The target is a thioredoxin family protein from Micrococcales.

Target sequence: MEPIKITKENFSAQVPTEGIAILDFWAPWCMPCNQFAPVFEAAASRHSDVVFGKVNTDEQQELAAAFKIRSIPSVIVFRDGIVMYEKAGILNGRTLDTLLESIRTTNMDAVKADINAALAKDA

Starting minibinder: QKFKGKNARLIPQEFDGEKFVLIIWREGSKAYVMIMEKEEFDSLSEEEIKERARKFELYYIYR

The predicted pose of the binder on its target:
């Protein structure tokens, strides 16, 4: 699966409320972003169950502002519409793979149960 | 140690020799979840980690 172009107009359709999405915030003038692009693209080919999206911050200033992107490249990973990972900087291919495996194998029912139990104990 | 209170849980994770931490915590009526590389977790203060998670509340406003 090749990375898709994410815009303000298609964000809601492309970043699902179920499943995993990873976004690469970049710009054409950003040399580290350009060095990261082939790593991100290769990871996309290895993870067909994950939506890989690229946000051009020069073109999508409102999206970048909404996520308070202060430096590029930045990577954000969602599962079930929840942001679960954010990092300014690049990741190598191995770390992308193991990060996605960590997110893929997280028991979201248990996470939600733990959150509910923590809220109940505070009452 | 970071996230020691009764309102937080730290769950270590390891995949293929790479270590992550799953962090679940509560502030007031809100709960947060975040995965982070163990080395990055060790390098950041609790306040830095919390601030990173809080900015995602604004994300839901724009969905």
């Amino acid at each position: 699966m090749e990375p898709i172009k994410i815009t303000k107009e298609n964000f809601s359709a492309q970043v699902p409320t179920e499943g995993i999405a990873i976004l690469d915030f970049w710009a054409p003038w950003c040399m580290p972003c350009n060095q990261f692009a082939p790593v991100f693209e290769a990871a996309a080919s290895r993870h067909s169950d994950v939506v890989f999206g690229k946000v051009n911050t020069d073109e999508q200033q409102e999206l970048a502002a909404a996520f308070k992107i202060r430096s590029i490249p930045s990577v954000i990973v969602f599962r079930d519409g929840i942001v679960m990972y954010e990092k300014a900087g690049i990741l190598n291919g191995r770390t992308l793979d193991t990060l996605l495996e960590s997110i893929r194998t997280t028991n979201m029912d248990a996470v939600k149960a733990d959150i509910n139990a923590a809220l109940a104990k505070d009452a | 140690q970071k996230f020691k209170g009764k309102n937080a849980r730290l769950i270590p994770q390891e995949f293929d020799g790479e270590k992550f931490v799953l962090i679940i915590w509560r502030e007031g009526s809100k709960a947060y979840v975040m995965i982070m590389e163990k080395e990055e977790f060790d390098s950041l203060s609790e306040e830095e980690i919390k601030e990173r998670a809080r900015k995602f509340e604004l994300y839901y406003i724009y969905r």

All structures and effects on binding described here were predicted by a model, not measured in a laboratory.

The first trial changed the binder's G to Y at position 17 and E to N at position 18, and scored below the starting design, which remained the incumbent. On the second strand, E18 had formed a salt bridge with target R94 and hydrogen bonds to T95 and T98. The shorter, neutral N18 kept only the T95 bond and packing against T98, and binder D16 lost its backbone hydrogen bond to R94. Loop position 17 only grazed R94 either way. The lost polar contacts are a plausible cause, though neither mutation was tested alone.

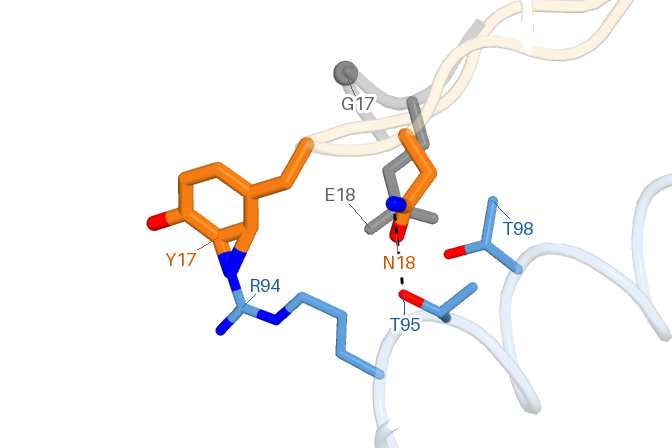
G to Y at position 17 and E to N at position 18, with old side chains gray, new ones orange, and target R94, T95 and T98 blue. Only one of the repeated predictions is pictured each time, with dashes for its possible hydrogen bonds; a bond that most other predictions lack is treated as absent in the text.

R to E at position 52, in the binder's second helix, lowered predicted affinity. R52 had brushed target E86, whereas the glutamate could not be placed reliably. Repulsion between the two acids may have contributed.

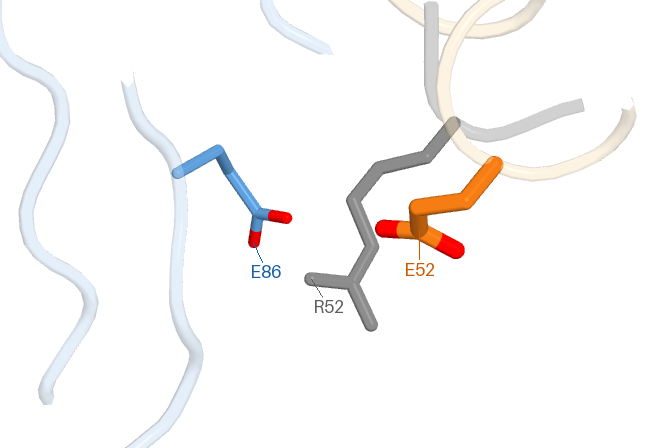
R to E at position 52, with target E86.

E to D at position 40, in the first helix, scored above the incumbent and was carried forward. E40 had scarcely reached target K87, but D40 formed a salt bridge with it. The shorter side chain apparently positioned the same charge better.

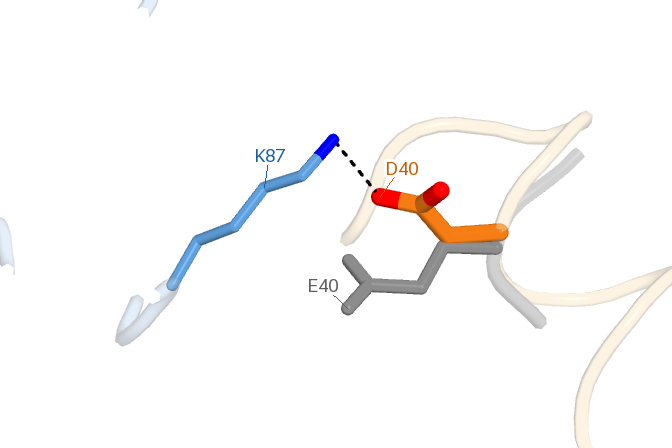
E to D at position 40, with target K87.

M to L at position 36, on the third strand, left predicted affinity about the same and was not kept. Methionine had made only glancing contact with target Y85, and leucine made no lasting contact, so there was probably little to lose.

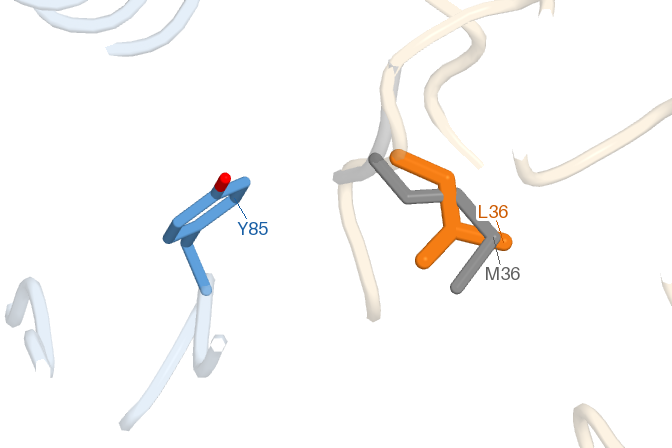
M to L at position 36, with target Y85.

Next door, E to A at position 37 scored below the incumbent. E37 had packed against target Y85, hydrogen-bonded to it and formed a salt bridge with K87. Alanine's methyl group kept none of these, which likely explains the drop.

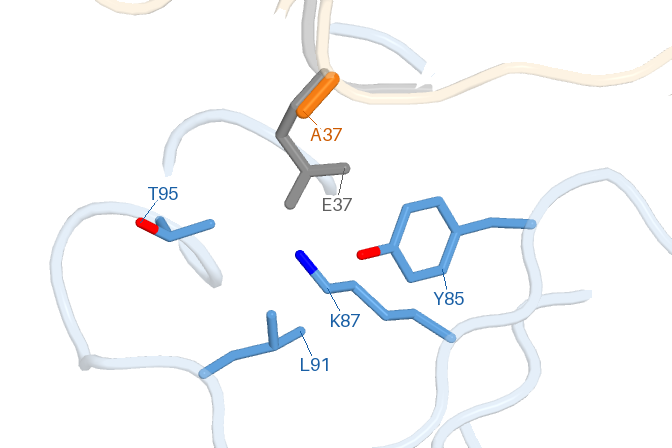
E to A at position 37, with target Y85, K87, L91 and T95.

K to R at position 55, in the second helix, scored about level, and the incumbent stayed. Both residues lay against target K68 and paired with the acidic E86. Arginine also approached the positive target R70, without an evident net cost.

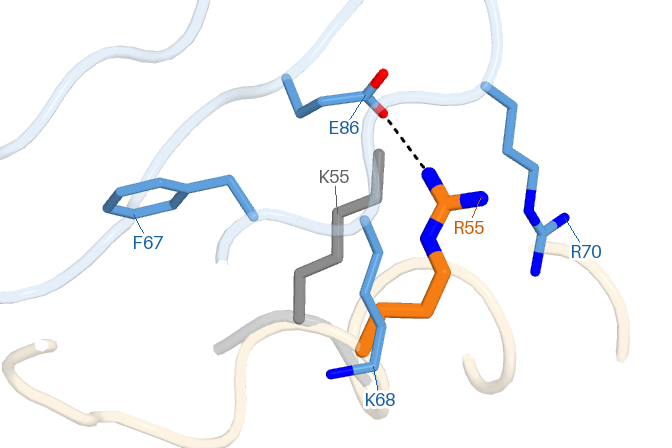
K to R at position 55, with target K68, R70 and E86.

Predicted affinity hardly moved with F to L at position 56, so this loop residue stayed phenylalanine. Leucine preserved the packing against target V83 and added contact with E86, suggesting that a smaller hydrophobic group sufficed in this design.

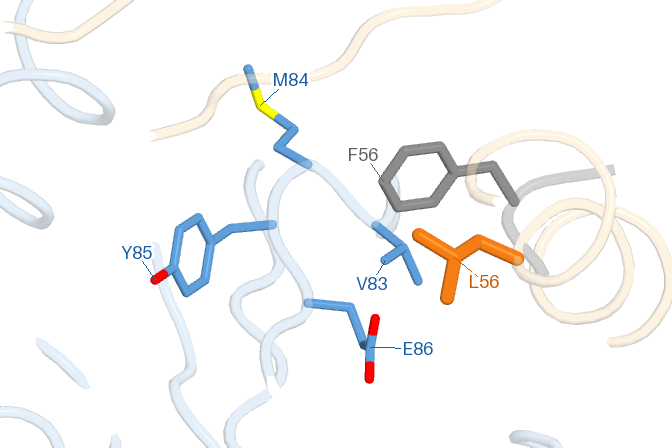
F to L at position 56, with target V83, M84, Y85 and E86.

Combining E to A at position 18 with L to S at position 22 gave a far lower predicted affinity. A18 still touched target T98 but lost the R94 salt bridge and the hydrogen bonds to T95 and T98. Along the same strand, the small, polar S22 gave up most of leucine's contact with target T106. Replacing E18 had again accompanied a decline, but either mutation could have contributed.

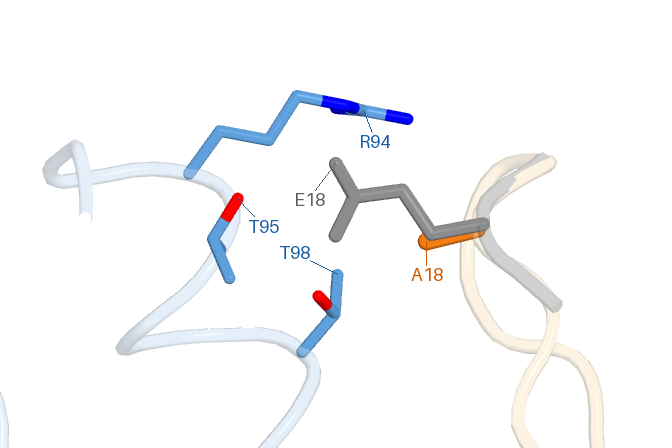
E to A at position 18, with target R94, T95 and T98.

Y to I at position 59, in the binder's terminal loop, roughly tied with the incumbent and was set aside. Tyrosine had rested against target F67 and V83, while isoleucine retained only F67. The aromatic ring seemed dispensable in this setting.

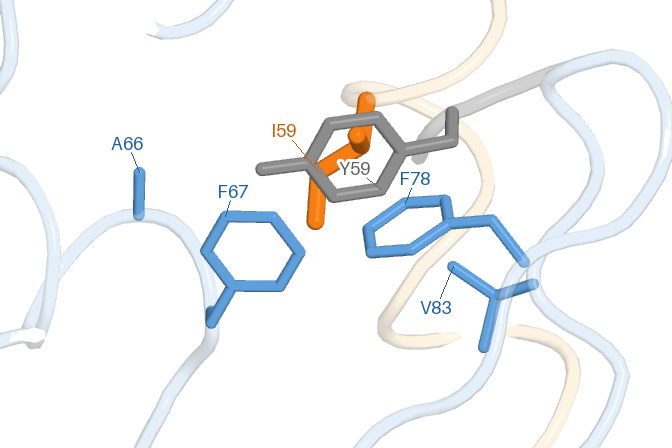
Y to I at position 59, with target F67, F78 and V83.

A to L at position 53, in the second helix, raised predicted affinity and joined D40 in the incumbent. Neither residue contacted the target consistently, so direct contacts do not explain the gain. Elsewhere, binder R9 gained packing against target D114, binder S29 a backbone hydrogen bond to target D122, and binder Y62 contact with target F11, while binder Y59 left target F67. The larger side chain may have acted by adjusting the binder's own packing.

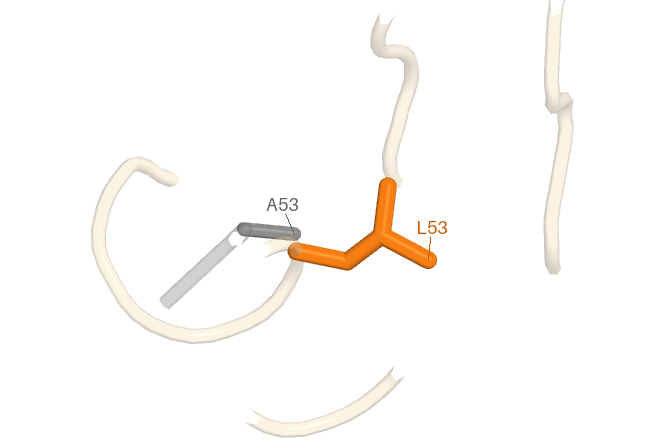
A to L at position 53, with no target residue near enough to draw.

With G to Y at position 28, the design scored about the same, and glycine was retained. This loop glycine had skimmed target D122, and tyrosine found no stable partner. Binder Y62 also lost its packing against target F11, L63 and A66, apparently at little cost.

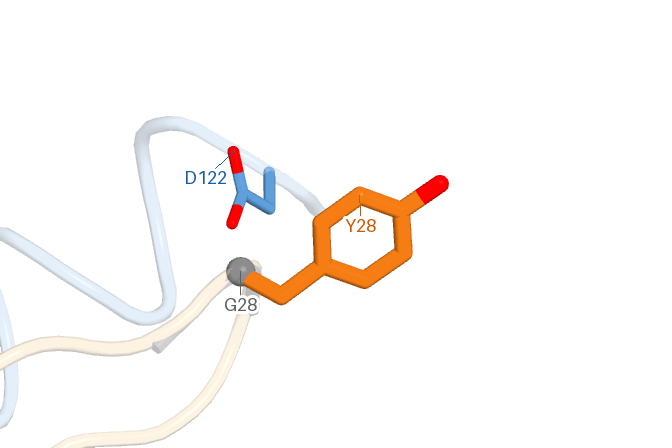
G to Y at position 28, with target D122.

R to H at position 9 and L to K at position 58 together left predicted affinity essentially unchanged, and neither was kept. On the first strand, histidine lost arginine's salt bridge with target D114. In the terminal loop, K58 reached target L119, where leucine had lacked a regular partner. Binder S29 lost its bond to target D122. These changes may have offset each other or simply mattered little.

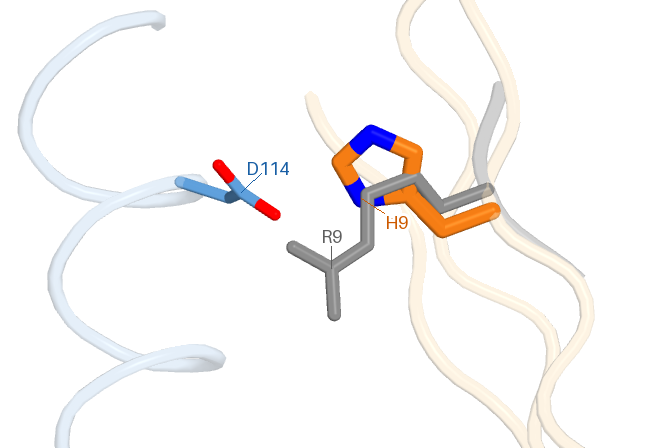
R to H at position 9, with target D114.

K to Y at position 55 scored below the incumbent. Tyrosine kept the contacts with target K68 and added packing and a hydrogen bond to R70, but lost the E86 salt bridge. Binder S29 also lost its bond to target D122, and binder F56 its packing against target F67. Since arginine had preserved both the bridge and predicted affinity, positive charge appeared useful here.

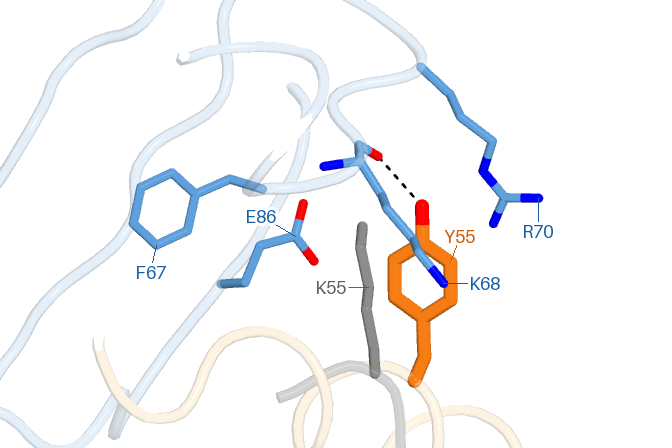
K to Y at position 55, with target K68, R70 and E86.

Q to H at position 13, on the first strand, scored on a par with the incumbent and was not adopted. Histidine maintained the hydrogen bond to target S102, perhaps the main role of this position. It also touched target T106, while binder S29 lost its bond to target D122.

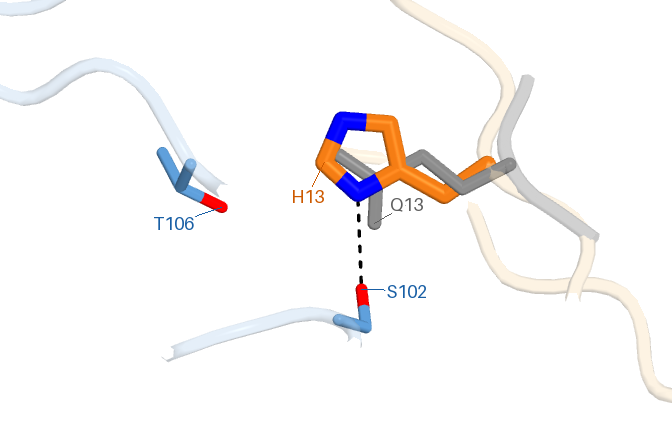
Q to H at position 13, with target S102 and T106.

F to E at position 15 with F to Y at position 56 gave similar predicted affinity, leaving the incumbent in place. On the first strand, E15 still lay against target T98, E101 and S102 and gained a hydrogen bond to T105, but brought its negative charge near that of E101. Y56 kept phenylalanine's packing against target F67, I76, V83 and E86 and hydrogen-bonded to the F67 backbone. The new bonds may have balanced the repulsion.

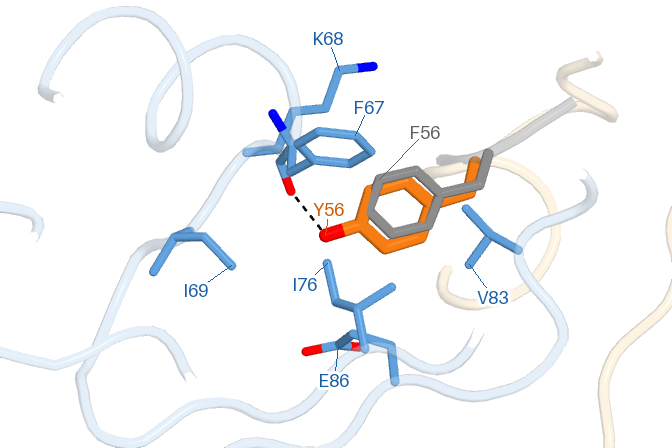
F to Y at position 56, with target F67, I76, V83 and E86.

F to H at position 15 with L to A at position 58 scored above the incumbent, and both were carried forward. H15 kept a ring against target T98, E101 and S102, though no longer T105. Unlike leucine, A58 settled against target I115. Binder Y59 gained a hydrogen bond to target N116 and contact with L119, while binder S29 lost its bond to target D122. A smaller residue may have let the loop sit closer, but neither mutation can be credited alone.

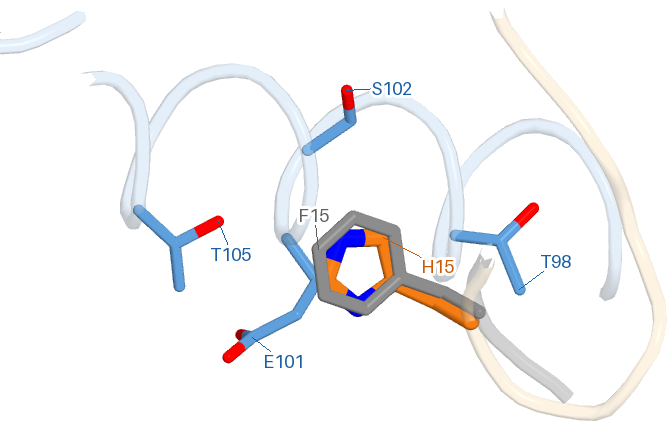
F to H at position 15, with target T98, E101, S102 and T105.

F to L at position 56, repeated on this incumbent, lowered predicted affinity. Leucine held target V83 and E86 but missed F67. Binder A58 also left target I115, and binder Y59 lost target I82 and N116. In the earlier, neutral trial, F56 had not been packed against F67, so the ring's value probably depended on the surrounding loop arrangement.

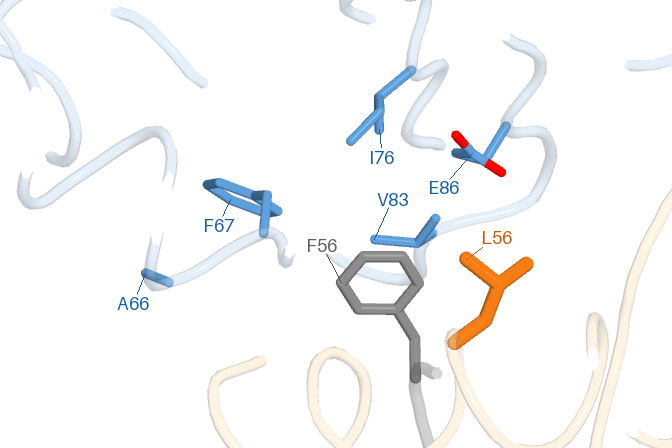
F to L at position 56, with target F67, I76, V83 and E86.

The best design scored far above the start and carried F to H at position 15, E to D at position 40, A to L at position 53 and L to A at position 58.

Final sequence: QKFKGKNARLIPQEHDGEKFVLIIWREGSKAYVMIMEKEDFDSLSEEEIKERLRKFEAYYIYR

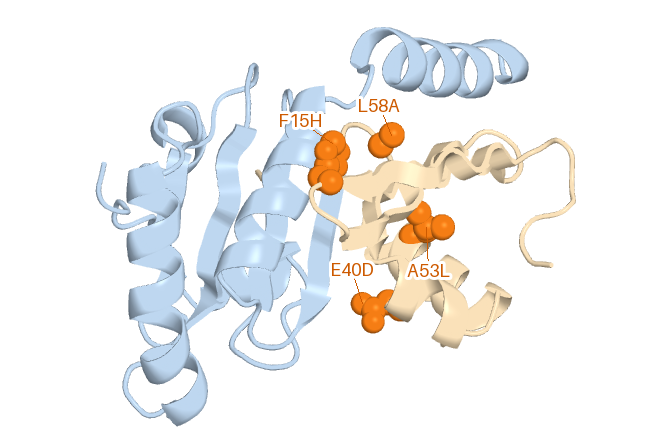
The final complex, with the target pale blue, the binder pale orange and side chains differing from the start as orange spheres.

Against this target, the predictions favored acidic binder residues at positions 37 and 40 facing target K87, and a positive residue at 55 facing target E86. They also appeared to favor binder E18 beside target R94, T95 and T98. In the final loop arrangement, they preferred an aromatic ring at 56 against target F67 and V83, and histidine at 15 with alanine at 58 was favored as a pair.

The modelled interface also rested on hydrophobic binder residues that were never varied: F20 against target L99, I24 and V33 against target V111, and I35, whose backbone hydrogen-bonded to that of target M84. The predictions argued against stripping the acid from position 37, placing one at 52, removing the charge at 55, or shrinking 56 once it reached target F67. Replacing E18 also looked costly, although it was only tested alongside other mutations.